# Reshaping a nanobody against the Kappa-fimbriae regulatory protein

The target, Kappa-fimbriae regulatory protein from Edwardsiella: MDKRIPLRSGISHFTAATRKKGRLCSGDLSENQFWLLVEISPISSEKIIDAMWEYLILGHTRKEICERIGVSNGYLSTSLGRLSYIHHIVSCLAGYYKT

The starting nanobody: QVQLVESGGGLVQAGDSLRLSCAASGRPLSHYNVGWFRQALGKEREFVAVILRINSDTYYTDSVKGRFTISRDNAKNTVYLQMNSLKPEDTAVYYCARALKGGLFGIPYPETYDYWGQGTQVTVSS

Computed backbone of the complex, before any changes:
Amino acid sequence: MDKRIPLRSGISHFTAATRKKGRLCSGDLSENQFWLLVEISPISSEKIIDAMWEYLILGHTRKEICERIGVSNGYLSTSLGRLSYIHHIVSCLAGYYKT
Amino acid sequence: QVQLVESGGGLVQAGDSLRLSCAASGRPLSHYNVGWFRQALGKEREFVAVILRINSDTYYTDSVKGRFTISRDNAKNTVYLQMNSLKPEDTAVYYCARALKGGLFGIPYPETYDYWGQGTQVTVSS
């Protein structure tokens, strides 16, 4: 009997670890980088884009943002995770391009 | 509520200059691509110029290159169209508009833009 970790279990841990690792925080992006990532993302809601701007660029707290803009903390957290993943992939792609 | 208000239109002579302004309330215009379109009597609305949120890159229709300049003043939440060396062919109602997305290929198409001003008349006499 093979003692290898089941594929389903490995996928779950990989996904969770990938999301936590490399999560974007305030100060990580320039304004231009933020808009570039948004442009290539599937995210198109003005409210959530405004919320991510306030968090990543302006450094406002999640509580303040969610109360004022009216997005749920879960929606903001998921959207930040999507943008963080895109940023990670772009970081990987950068090695294939000369500047 | 988002409002875009154009101003600065008028009647001028060929060769004159005008500066159009597009002032916004609400969200900062620096978060959007902002464009100018124009519509001459009996014609369809056509693209004139755009300033992008990314790098403030600018693009112009060929007939205005070298004569018109689009710019943005983020402190005033206003976009300008400086129109130099005006020709009678520039006579139109000028509209400003904004778009959340659209990329390079969507820029010239009015359908890309989600909010429009009411327009300002520019008339250039020969």

The site is largely helical, with the target's acidic E39, E46 and D50 alongside its hydrophobic W35, L36 and W53. All three nanobody binding loops, CDR1 to CDR3, touch it. Numbering is sequential along each chain, without an antibody numbering scheme.

All structures and binding effects here are computed, not measured. Each step makes replacements in the baseline, the best design so far.

## Step 1: R to K at position 27, N to M at 55, L to S at 100

Predicted affinity is higher, and this becomes the baseline. In CDR2, M55 trades hydrogen bonds to target N32 for packing against N32 and L36. In CDR3, S100 adds a hydrogen bond to target E46, while CDR1's K27 preserves salt bridges to E46 and D50. The gains apparently outweigh losing binder R53's bridge to target E39 and two hydrogen bonds from binder K101.

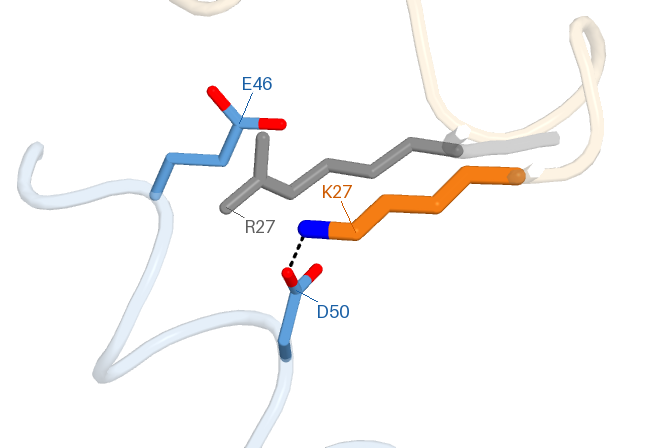
R to K at position 27 near target E46 and D50, with the old side chain gray, the new orange and target residues blue. In every panel, a dashed line is a polar contact in that particular model; the description keeps to bonds found in a majority of the models.

## Step 2: L to R at position 52, D to E at 57, T to I at 58, Y to R at 109

These replacements are expected to help, and all four carry forward. Where leucine had no lasting contact, CDR2's R52 forms a salt bridge with target E39. That charge pairing is the likeliest explanation, since the other three make no stable contact.

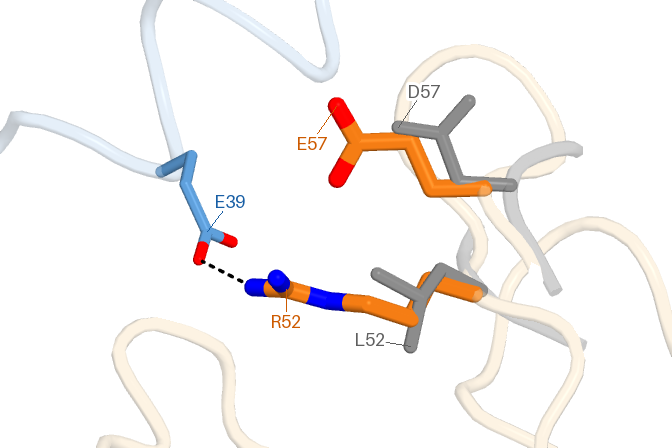
L to R at position 52 and D to E at 57, with target E39.

## Step 3: R to E at position 52, G to Y at 102

Predicted affinity falls sharply. Reversing the binder's charge removes the bridge to target E39. Although binder Y102 rests against that glutamate, the nanobody shifts and its Y32 loses a hydrogen bond to target E46.

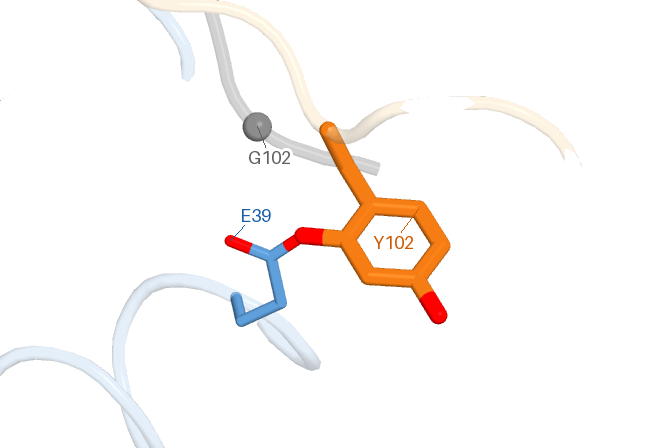
G to Y at position 102, with target E39.

## Step 4: Y to D at position 32, L to F at 104

This pair is expected to hurt. Binder Y32 both packed against and hydrogen-bonded to target E46, whereas aspartate puts a probably repulsive negative charge there. Binder F104 loses leucine's faint contact with target E39.

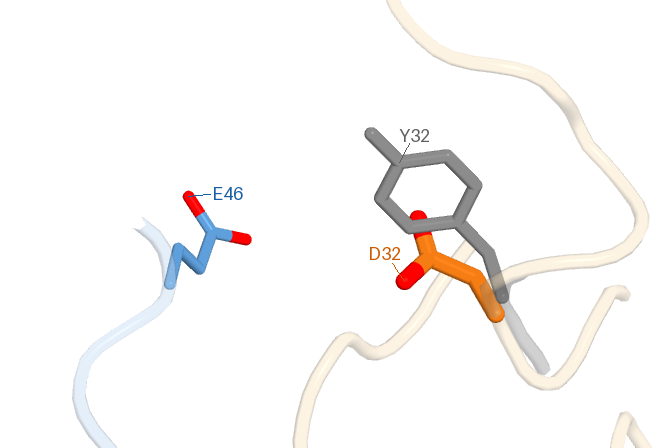
Y to D at position 32, with target E46.

## Step 5: K to Q at position 27, R to Y at 53, I to W at 54, M to Y at 55

Predicted affinity is much lower. The nanobody cannot be placed reliably, so its new contacts are unknown. Three consecutive aromatics may crowd target W35 and L36, and binder Q27 lacks the charge for salt bridges.

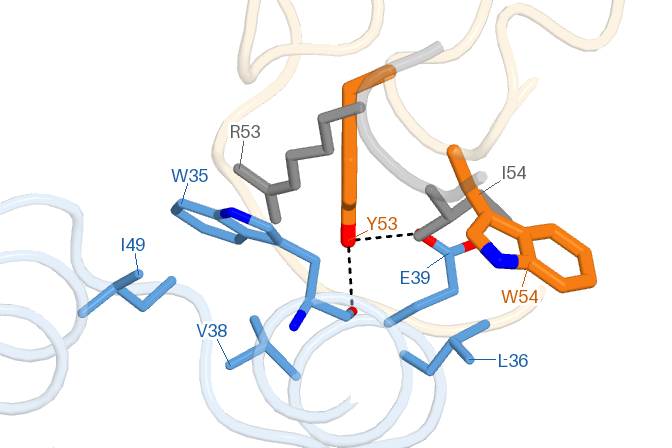
R to Y at position 53 and I to W at 54, with target W35, L36 and E39.

## Step 6: M to T at position 55, G to R at 103

These are expected to hurt badly. No dependable pose emerges to explain why. Threonine may fall short of methionine's packing against target N32 and L36, or arginine may not fit where glycine grazed target E39.

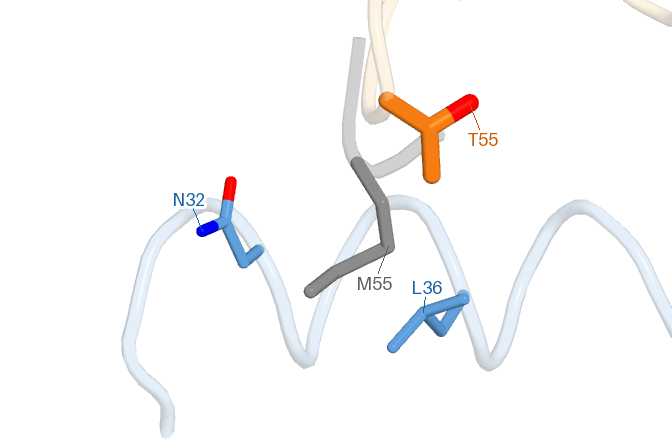
M to T at position 55, with target N32 and L36.

## Step 7: P to R at position 28, R to F at 98

Predicted affinity rises, and both replacements join the baseline. Unlike proline, CDR1's R28 engages the target, lying against W53 and forming a salt bridge with E54. Arginine's long, flat-tipped, positive side chain suits an aromatic ring beside an acid.

Binder F98 gives up a marginal contact with target E46. Elsewhere, binder H31 gains a hydrogen bond to target D50 as binder K27 loses its bridge there, and binder Y115 now packs against and hydrogen-bonds to E46. Either replacement could contribute.

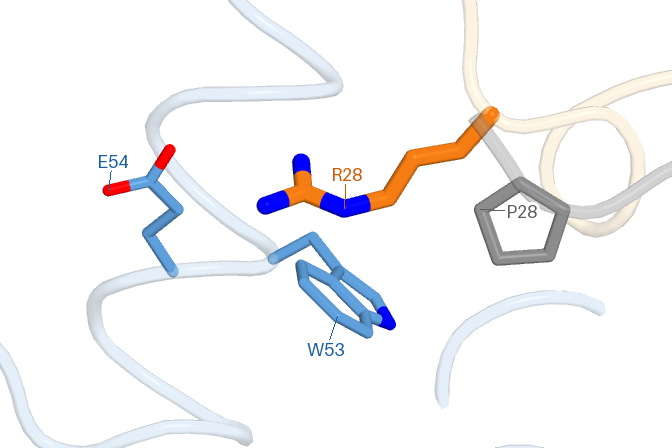
P to R at position 28, with target W53 and E54.

## Step 8: H to V at position 31, Y to L at 32, R to P at 52, S to Y at 100

A large loss of affinity is predicted. The pose is too uncertain to interpret, but the first three replacements remove the polar groups that engaged target D50, E46 and E39, and proline may distort CDR2.

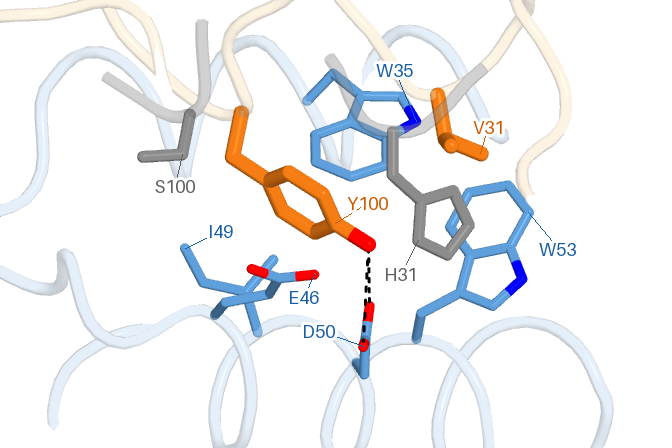
S to Y at position 100 and H to V at 31, with target W35, E46, D50 and W53.

## Step 9: K to H at position 27, R to K at 28, G to N at 102

The set is expected to hurt. Binder H27 loses the bridge to target E46, and binder K28, though still positive, holds neither target W53 nor E54. New hydrogen bonds from binder N102 to the target backbone at E39 and S41 apparently cannot compensate.

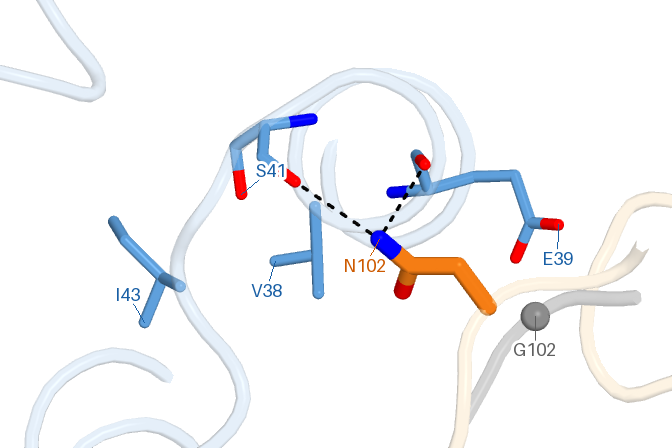
G to N at position 102, with target V38, E39, S41 and I43.

## Step 10: Y to N at position 32, R to I at 53, Y to K at 115

Predicted affinity ends up far below the baseline. Binder I53 still covers target W35, so suspicion falls on removing both tyrosines: each gave target E46 packing and a hydrogen bond, and their replacements give neither.

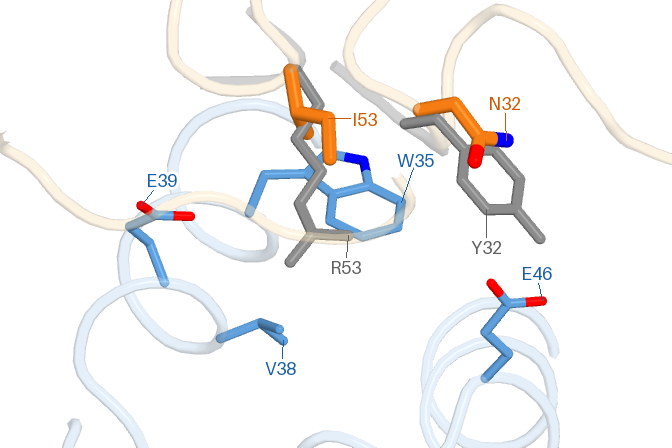
R to I at position 53 and Y to N at 32, with target W35 and E46.

## Step 11: K to Y at position 27, Y to H at 32, I to L at 54

Together these are expected to hurt considerably. Binder L54 keeps isoleucine's contacts with target W35, L36 and E39. The likelier problem is target E46, which binder Y27 and H32 only brush, and which also loses packing from binder Y115.

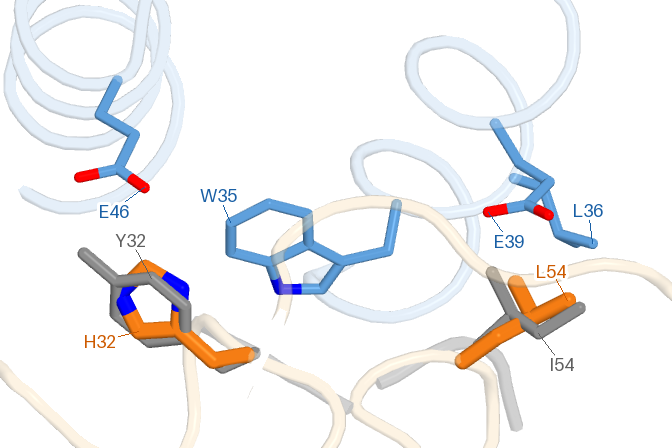
I to L at position 54 and Y to H at 32, with target W35, L36, E39 and E46.

## Step 12: R to K at positions 52 and 53, S to G at 100, Y to F at 115

Predicted affinity drops steeply. Binder K53 still meets target W35, but binder K52 misses target E39, perhaps for lack of arginine's reach. Binder G100 and F115, both lacking a hydroxyl, largely let go of target E46. Even conservative replacements can erase contacts.

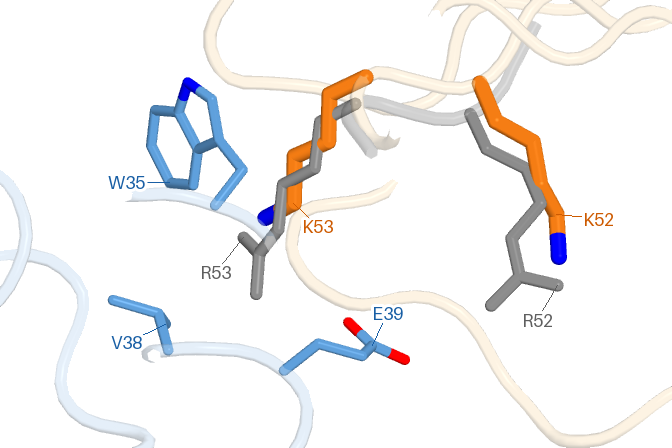
R to K at positions 52 and 53, with target W35, V38 and E39.

## Step 13: R to I at position 28, I to L at 54

Lower affinity is predicted. Binder I28 loses target W53 and E54, while binder L54 again keeps its partners. The binder's H31 also loses its bond to target D50, and its M55 leaves target L36, so the cost may be spread out.

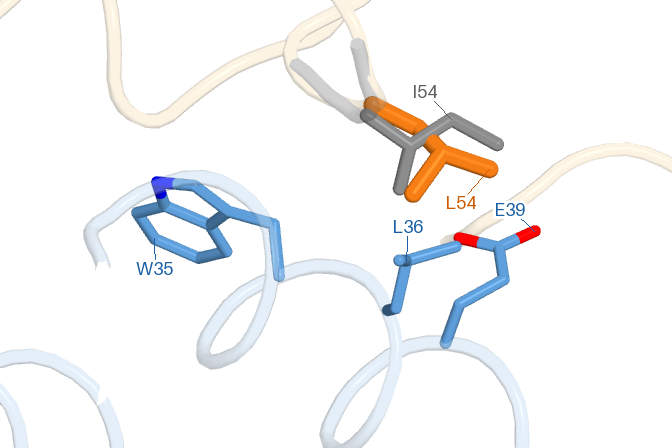
I to L at position 54, with target W35, L36 and E39.

## Step 14: K to R at position 27, S to G at 56, F to R at 98, R to Y at 109

This combination is expected to hurt. Binder R27 and R98 add salt bridges to target D50 and E46 respectively, but binder Y115 loses its hold on E46, possibly displaced by R98. Binder positions 56 and 109 stay unengaged. Extra salt bridges need not raise predicted affinity.

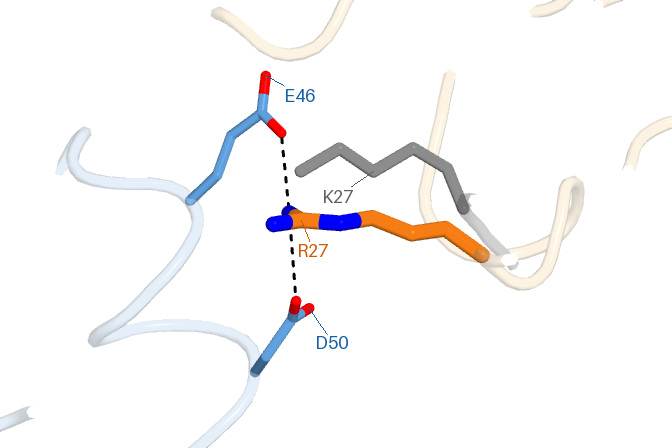
K to R at position 27, with target E46 and D50.

## Step 15: R to Q at position 28, R to S at 52, S to N at 100

Here predicted affinity is far lower. Removing both arginines takes away their contacts with target W53, E54 and E39. That probably outweighs new hydrogen bonds to the target backbone, including one from binder N100 to target S44.

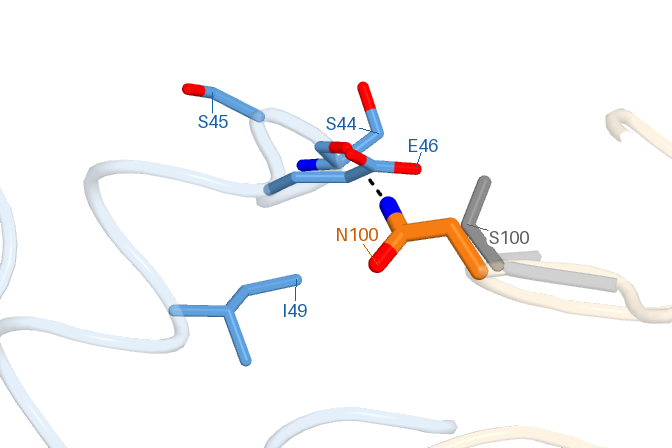
S to N at position 100, with target S44, S45, E46 and I49.

## Step 16: R to Y at position 53, M to S at 55

The pair is expected to hurt greatly. Binder Y53 stays against target W35 and adds a hydrogen bond to E39, while binder S55 hydrogen-bonds to target N32. Losing methionine's packing against target L36 may matter, but the contacts do not explain so large a drop.

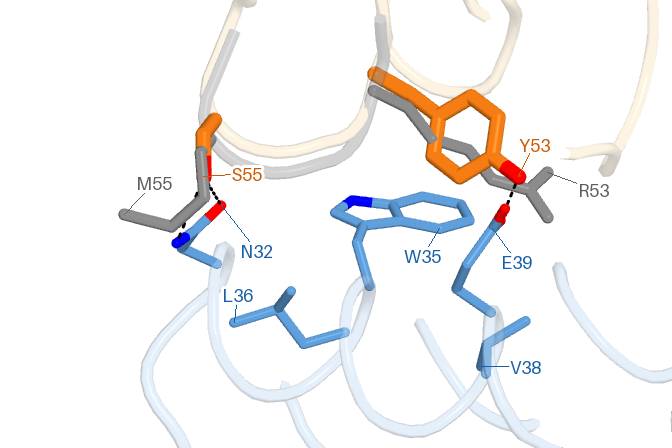
R to Y at position 53 and M to S at 55, with target N32, W35, L36 and E39.

## The final design and what this target wants

The best design combines steps 1, 2 and 7: QVQLVESGGGLVQAGDSLRLSCAASGKRLSHYNVGWFRQALGKEREFVAVIRRIMSEIYYTDSVKGRFTISRDNAKNTVYLQMNSLKPEDTAVYYCAFASKGGLFGIPRPETYDYWGQGTQVTVSS

Its predicted affinity is much higher than the starting nanobody's, with moderate confidence in the modelled interface.

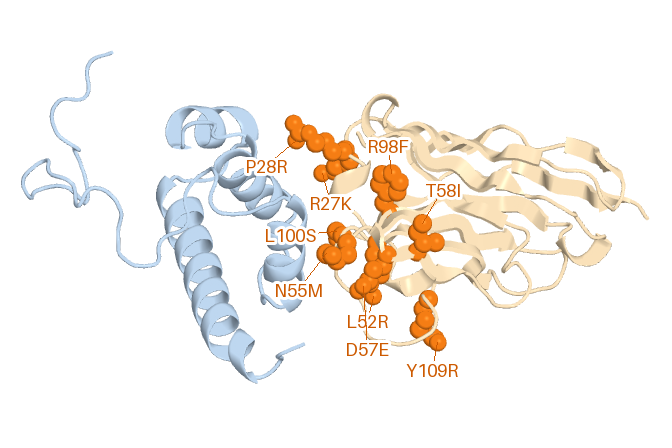
The final complex, with the target pale blue, the binder pale orange and side chains that differ from the start as orange spheres.

Because replacements always came in groups, individual preferences are inferences. The predictions favor positive side chains facing the target's acids: binder R52 at E39, R28 at E54 and neighboring W53, and K27 at E46. Lysine does not reproduce arginine's contacts at 28 or 52. Target E46 also appears to want hydroxyl-bearing neighbors, especially the binder's Y32 and Y115, supported by S100.

Over target W35, L36 and W53, the predictions favor packing from binder H31, R53, I54 and M55, with the histidine also hydrogen-bonding to target D50. They disfavor acids at binder positions 32 and 52, short polar residues at 55, a run of aromatics across 53 to 55, and trading the arginine or tyrosine contacts for extra polar bonds elsewhere.